A tryptophan marks one end of a mostly helical site on the core-binding (CB) domain of the tyrosine recombinase XerC, from Escherichia coli O1:K1 / APEC. This domain is the target for a 72-residue minibinder. All structures and binding changes here come from a computational model that assesses predicted interfaces, and none is measured.

Target sequence: TDLHTDVERYLRYLSVERQLSPITLLNYQRQLEAIIHFASENGLQSWQQCDVTMVRNFAVRSRRKGLGAASLALRLSALRSFFDWLV

Starting binder: MTELERAERRYKRIAEASARILRRLRRKRRRGELTEEERAYMRRIQRRAYRALVALAEVIIRILDEEEEEEQ

Predicted structure:
């Protein structure tokens, strides 16, 4: 999907241009894939469709599933960095 | 009004305004009428919308952290 394509481009950018370690890249991939999974279940087909409803619902659902606030912050921080690059 | 409610209202205003502008410019692009200045403007509008969404996410994270501290 367009969601996966944009993230794959971002991860390649981080690997090639920023030369982040494999462990760091894997962590970013895991964080962003969790968001993609949630977004796809809610019908999102492009990152331009991402809005406050999706972000709030992702955060609330993650807390209900037992994700701690620190772990959730890492996922949202990864999303923030991705969005800054995507523009 | 709470901090979360303020952040949500700010994001909503920016997102709605951005969506209206982007719809108009995308139609113009499809007609082949978009100038280079308008392309740059489109990028700025999209960046503003993403930045507002990120700002809201930061508020949500802070509120979740505060709730965890209170439960401890």

Swaps always refer to binder residues. Each design is made from, and compared with, the best so far, called the working design. At first this is the starting binder, which the model cannot place reliably on the target.

## Design 1: Ala57Leu

Ala57Leu, in the binder's second helix, leaves predicted binding about the same. Leucine offers more nonpolar surface than alanine, but the binder's placement remains uncertain, so there are no contacts to compare. The swap is dropped.

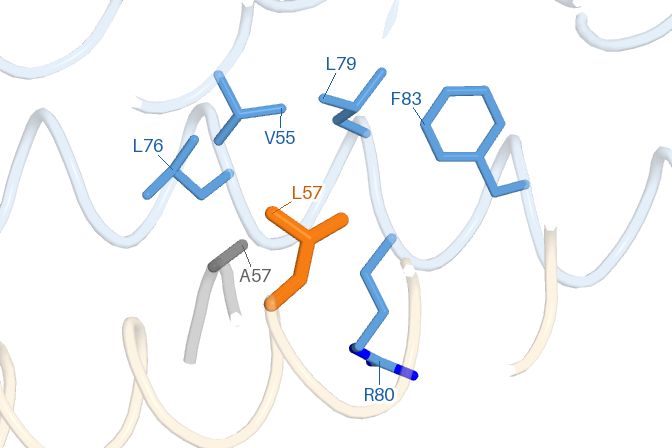
Ala57Leu near target Leu76, Arg80 and Phe83, with the old side chain gray, the new one orange and target residues blue. Only one of the repeated predictions is pictured each time, with dashes for its possible hydrogen bonds; the description keeps to bonds found in a majority of the models.

## Design 2: Arg29Glu + Ala49Leu + Ile60Met

With Arg29Glu + Ala49Leu + Ile60Met, the modelled interface improves greatly. The binder now takes a well-defined position, with Met60 on its second helix against target Val55 and Leu76. A long, flexible methionine plausibly suits this nonpolar patch. Binder Glu29 and Leu49 make no consistent target contact but could act indirectly, so no single swap gets the credit. All three enter the working design.

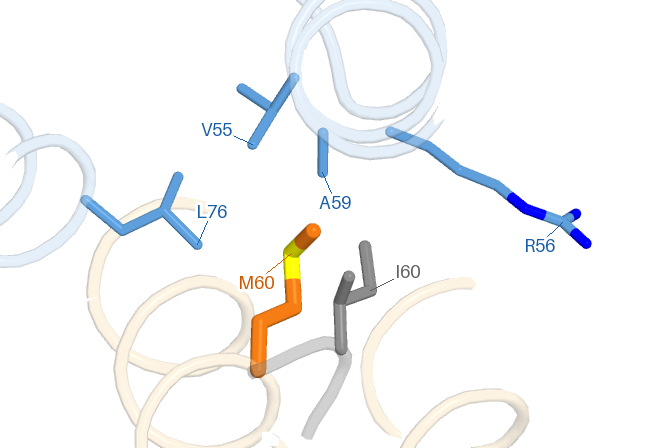
Ile60Met with target Val55, Arg56, Ala59 and Leu76.

## Design 3: Tyr50Trp + Glu69Arg

Tyr50Trp + Glu69Arg makes little difference to predicted binding. On the second helix, binder Tyr50 lies against target Trp47, Phe83 and Leu86. The larger tryptophan keeps these partners, reaches target Gln48 and Val87, and hydrogen-bonds to the Trp47 backbone. Meanwhile binder Val54 loses target Asp84, which may offset the gains. Binder position 69 has no lasting contact either way. Neither swap is kept.

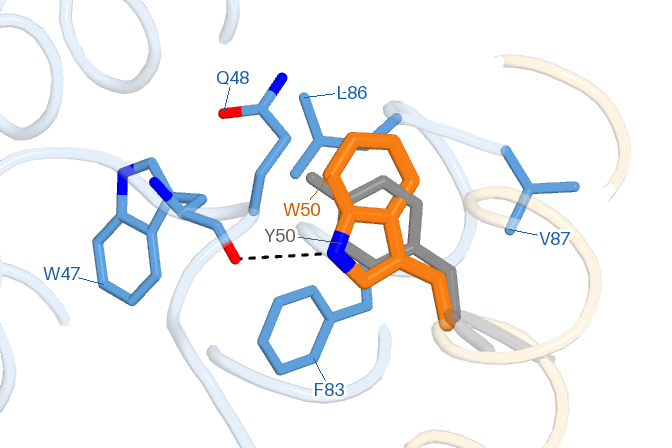
Tyr50Trp with target Trp47, Gln48, Phe83, Leu86 and Val87.

## Design 4: Ile61Leu

Ile61Leu makes predicted binding much weaker. Isoleucine on the second helix rests on target Leu76 and Ser77, while leucine also touches Ala73 and Arg80. The wider contact does not explain the loss, though the shape of isoleucine, branched next to the backbone, may matter. Ile61 stays.

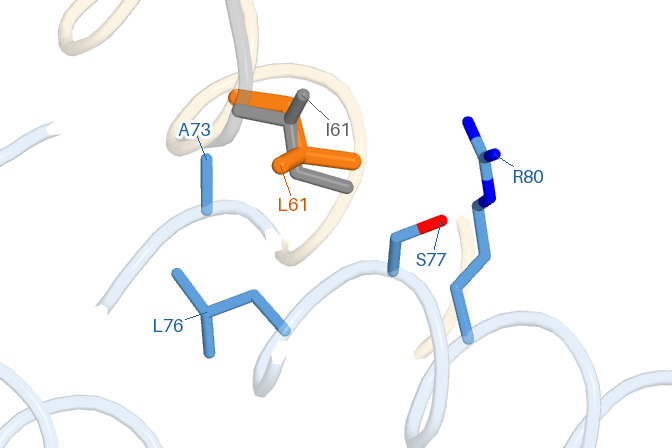
Ile61Leu with target Ala73, Leu76, Ser77 and Arg80.

## Design 5: Glu8Asp + Tyr50Met + Leu64Tyr

Under Glu8Asp + Tyr50Met + Leu64Tyr, the modelled interface deteriorates sharply, and the binder has no reliable placement. In the working design, Glu8 forms a salt bridge with target Arg56, Tyr50 meets the target's aromatic patch, and Leu64 fits against target Ala69, Leu72 and Ala73. A shorter acid, a missing ring or a bulky tyrosine could each be responsible. All are discarded.

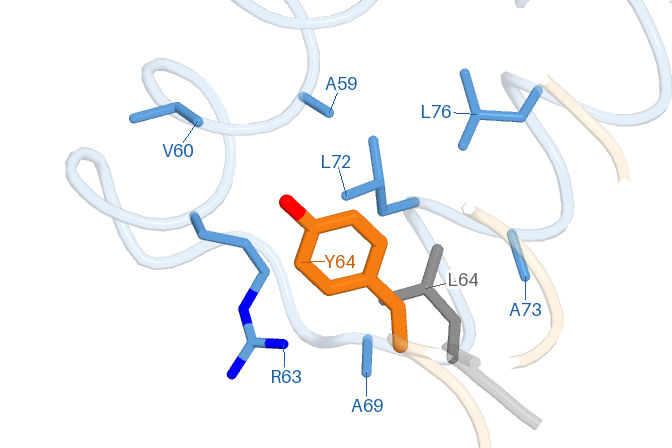
Leu64Tyr with target Arg63, Ala69, Leu72 and Ala73.

## Design 6: Glu16Leu + Tyr50Trp

Predicted binding is weaker with Glu16Leu + Tyr50Trp.

Position 16, on the binder's first helix, holds no stable target contact as either residue. Trp50 again adds target Gln48, Val87 and the backbone hydrogen bond, and binder Val54 again loses target Asp84. Binder Lys12 also comes near target Arg56, a possible source of repulsion. The working design is unchanged.

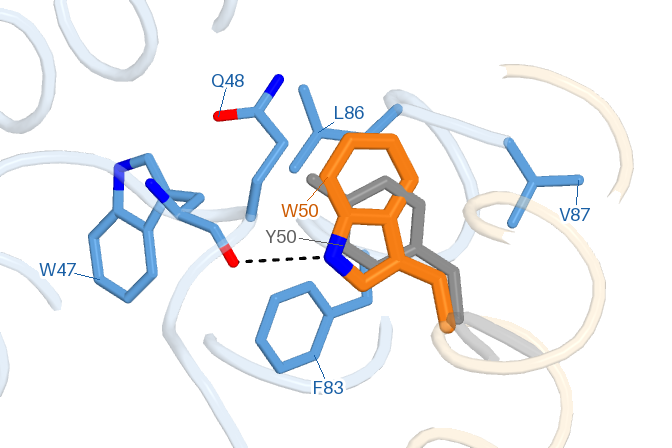
Tyr50Trp beside target Trp47, Phe83 and Leu86.

## Design 7: Lys12Leu + Arg51Phe

After Lys12Leu + Arg51Phe, predicted binding is essentially level. Binder Leu12 touches target Val52 as lysine does, while position 51 trades target Val87 for Arg80. The binder shifts, gaining hydrogen bonds to the target backbone at Trp47 and Asp84 but losing one at Cys50, along with the salt bridge to Arg56. These changes may cancel, and neither swap is retained.

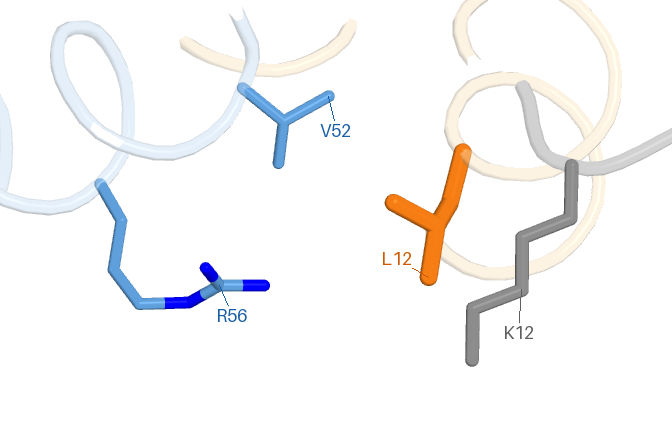
Lys12Leu with target Val52 and Arg56, the old binder overlaid on the new pose.

## Design 8: Tyr50Trp

Tyr50Trp alone gives weaker predicted binding. Tryptophan again extends tyrosine's reach to target Gln48 and Val87 and bonds to the Trp47 backbone, but binder Val54 and Ala57 lose target Asp84 and Arg80, respectively. The larger ring seems to gain its contacts at some cost further along the helix. Tyr50 remains.

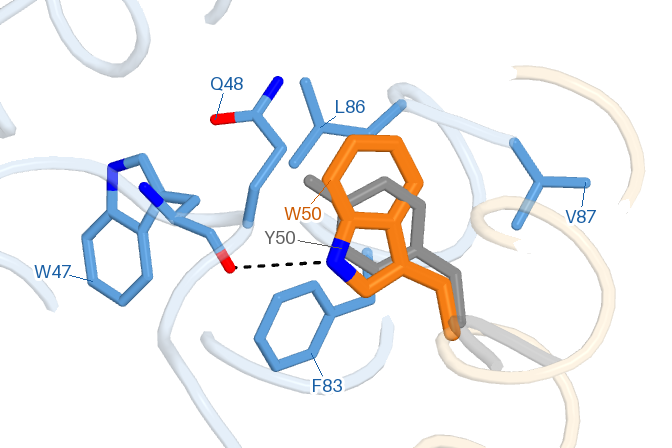
Tyr50Trp among target Trp47, Gln48, Phe83 and Val87.

## Design 9: Gln46His + Arg51Phe + Glu67Val

Gln46His + Arg51Phe + Glu67Val weakens predicted binding severely, leaving the binder's position uncertain. The original second-helix residues span the site: Gln46 meets target Gln48, Arg51 lies on target Val87, and Glu67 pairs with target Arg63. Valine cannot form that salt bridge, but its effect cannot be separated from the others. None is carried forward.

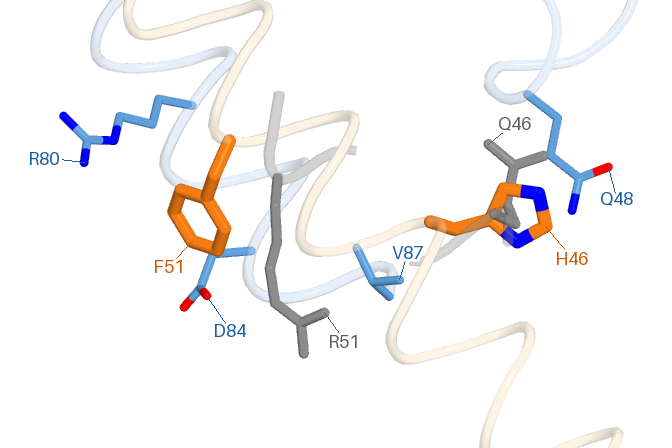
Arg51Phe and Gln46His with target Gln48, Arg80, Asp84 and Val87.

## Design 10: Tyr11Phe + Leu53Ile

With Tyr11Phe + Leu53Ile, the modelled interface deteriorates. Tyr11, on the binder's first helix, hydrogen-bonds to the backbone of target Cys50 and touches Asp51 and Val52. Phenylalanine lacks the hydroxyl and keeps only Val52. At binder position 53, isoleucine retains target Cys50 and Phe83 but gives up Asp51 and Val52. Either swap may loosen the hold around this target loop, and both are dropped.

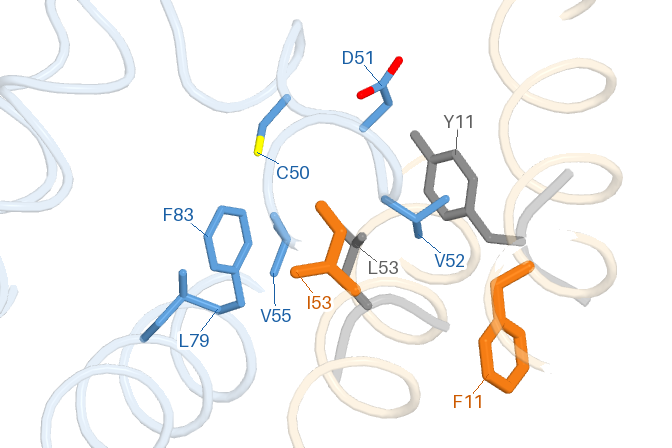
Leu53Ile and Tyr11Phe with target Cys50, Asp51, Val52 and Phe83.

## Design 11: Lys12Arg + Val54Ile

Lys12Arg + Val54Ile gives stronger predicted binding. The partners are unchanged: target Val52 for binder position 12, and target Arg80, Phe83 and Asp84 for position 54. Isoleucine's extra carbon may fill its space more snugly, although this design alone cannot apportion the gain. Both swaps join the working design.

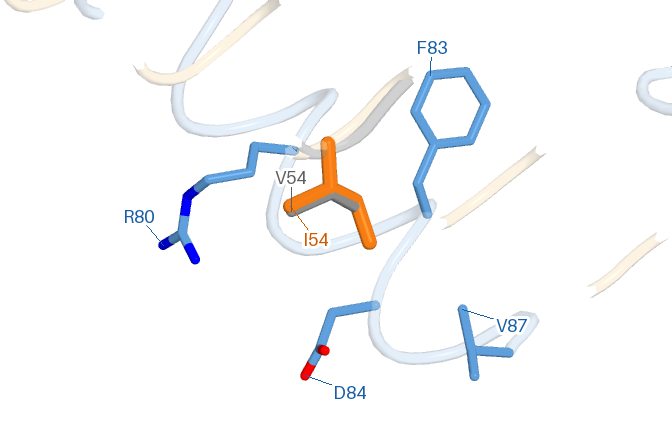
Val54Ile with target Arg80, Phe83, Asp84 and Val87.

## Design 12: Leu53Lys

Leu53Lys causes the modelled interface to deteriorate drastically, and no dependable placement remains. Leucine sits against target Cys50, Asp51, Val52 and Phe83. Lysine would bring a charge into this largely nonpolar setting, probably at a high cost in lost hydration. Leu53 stays.

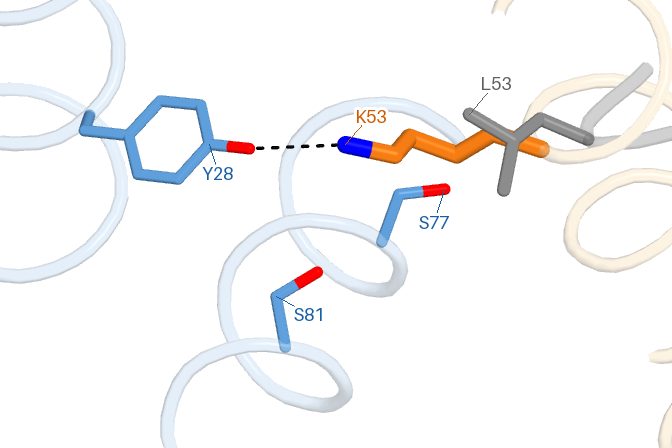
Leu53Lys with target Tyr28, Ser77 and Ser81, the old binder overlaid on the new pose.

## Design 13: Arg12Lys

Arg12Lys, a reversal, leaves predicted binding about where it is. Both side chains touch target Val52, although some contacts elsewhere lapse, including the salt bridge from binder Glu58 to target Arg80. Since undoing the swap costs little, Val54Ile probably supplies most of the gain in design 11. The working design keeps Arg12.

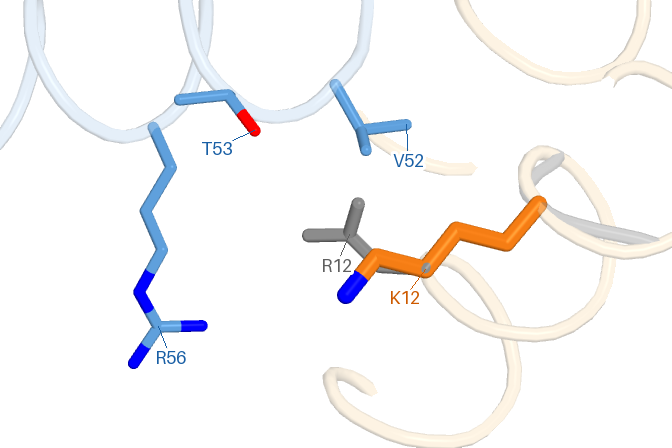
Arg12Lys with target Val52, Thr53 and Arg56.

## Design 14: Glu68Tyr

With Glu68Tyr, the modelled interface improves slightly. Near the end of the binder's second helix, both residues touch target Ala70. A tyrosine ring may cover that methyl group better than a charged glutamate does. Tyr68 is carried forward.

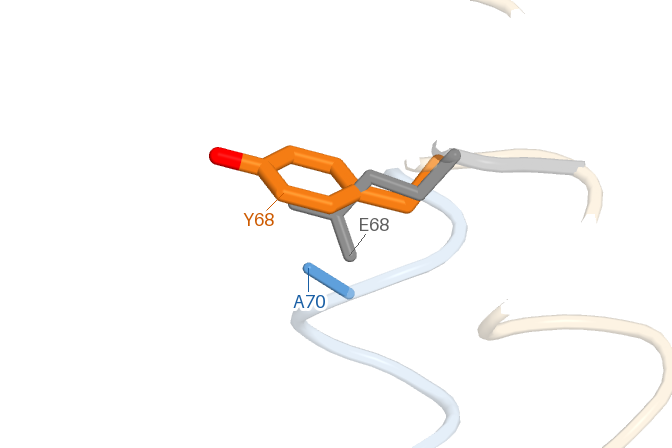
Glu68Tyr with target Ala70.

## Design 15: Glu8Trp + Gln46Thr + Arg51Ile

Glu8Trp + Gln46Thr + Arg51Ile makes predicted binding far weaker. Binder position 8 loses its salt bridge to target Arg56, position 46 leaves target Gln48 and only grazes Val87, and position 51 comes away from Val87. The binder shifts, and its Tyr11 loses target Cys50, Asp51 and Val52. Release of the first helix may explain the decline, but no single swap can be blamed. All are rejected.

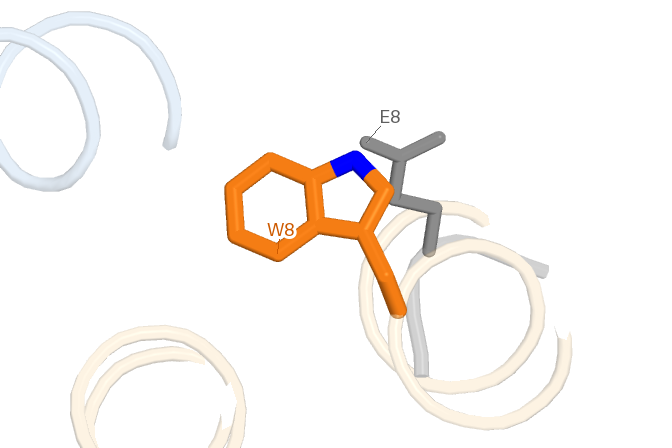
Glu8Trp, with the old binder overlaid on the new pose and no target residue near enough to draw.

## Design 16: Arg26Tyr

After Arg26Tyr, the modelled interface deteriorates. Either residue at this first-helix position only brushes target Gln48. Elsewhere, binder Gln46 and Glu58 lose packing against target Gln48 and Arg80, while binder Arg12 and Tyr50 gain hydrogen bonds. The contacts offer no clear explanation, and Arg26 stays.

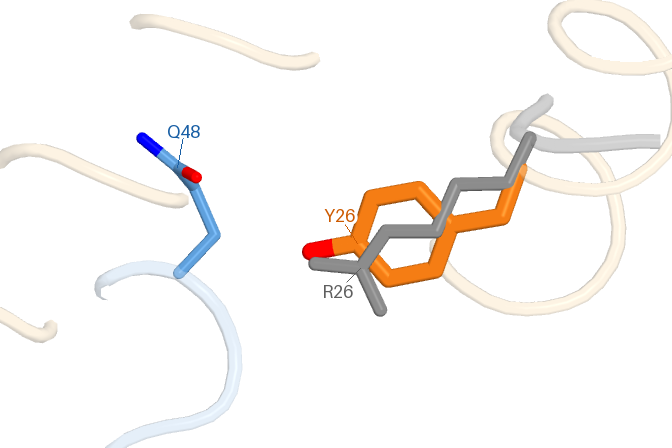
Arg26Tyr with target Gln48.

## Design 17: Tyr50Trp

Tyr50Trp, now alongside binder Arg12, Ile54 and Tyr68, leaves predicted binding roughly unchanged. Tryptophan once more adds target Gln48, Val87 and the Trp47 backbone bond, this time with no losses elsewhere. That may be why it is tolerated here, but it brings no advantage and is not kept.

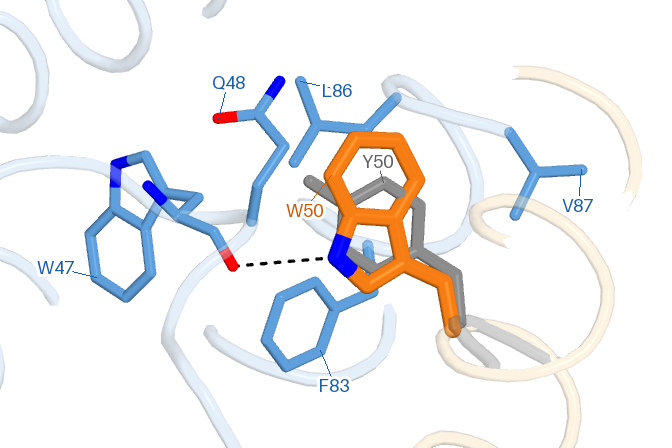
Tyr50Trp against target Trp47, Gln48, Phe83, Leu86 and Val87.

## Design 18: Ile61His

Ile61His yields much weaker predicted binding. Histidine gives up target Leu76 and Ser77 and touches only Ala73, while binder Tyr11 loses its bond to the target Cys50 backbone. A flat, polar ring is probably a poor substitute here, and together with Ile61Leu this suggests a need for isoleucine's particular shape. The swap is dropped.

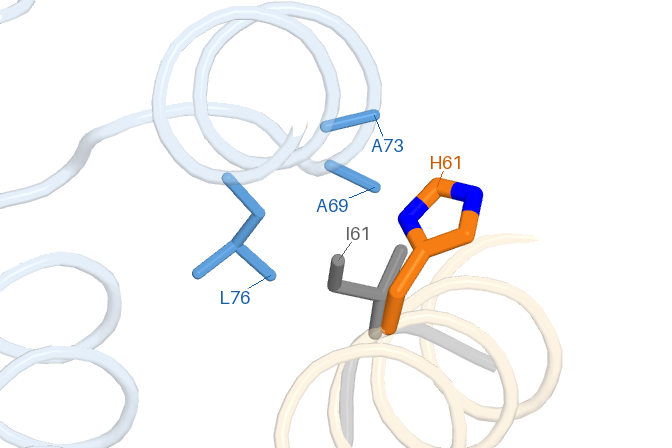
Ile61His with target Ala69, Ala73 and Leu76, the old binder overlaid on the new pose.

## The final design

The best overall is design 14, carrying Lys12Arg + Arg29Glu + Ala49Leu + Val54Ile + Ile60Met + Glu68Tyr. Its predicted binding is far stronger than the starting binder's, and its interface is modelled with confidence.

Final binder: MTELERAERRYRRIAEASARILRRLRRKERRGELTEEERAYMRRIQRRLYRALIALAEVMIRILDEEYEEEQ

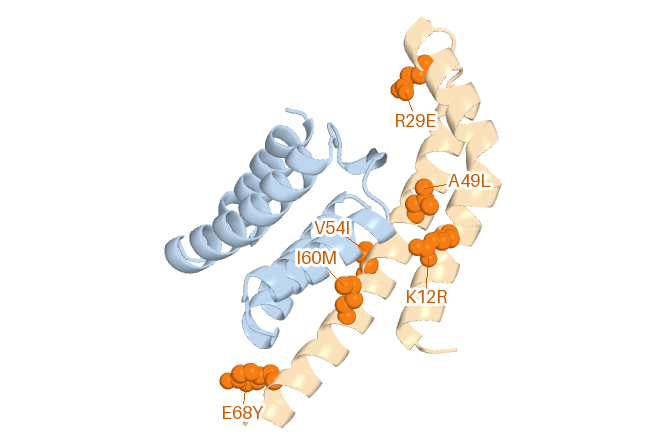
The final complex, with the target pale blue, the binder pale orange and side chains that differ from the start as orange spheres.

## What the target wants

The predictions favor a largely nonpolar face on the binder's second helix. Tyr50, Leu53 and Ile54 gather around target Phe83, Met60 and Ile61 meet target Leu76, and Leu64 covers target Ala69, Leu72 and Ala73. Binder Tyr68 adds a little at target Ala70. Polar contacts border this face: binder Tyr11 bonds to the target Cys50 backbone, and binder Glu8, Glu58 and Glu67 pair with target Arg56, Arg80 and Arg63, respectively.

In the binder, the predictions accept lysine or arginine at position 12 but disfavor lysine at 53, leucine or histidine at 61, and tyrosine at 26. Combinations that replace Glu8, Tyr11, Leu64 or Glu67 also fare poorly, though those swaps are never isolated. Tryptophan at 50 touches more of the target without ever beating tyrosine, so fit appears to matter more than added bulk.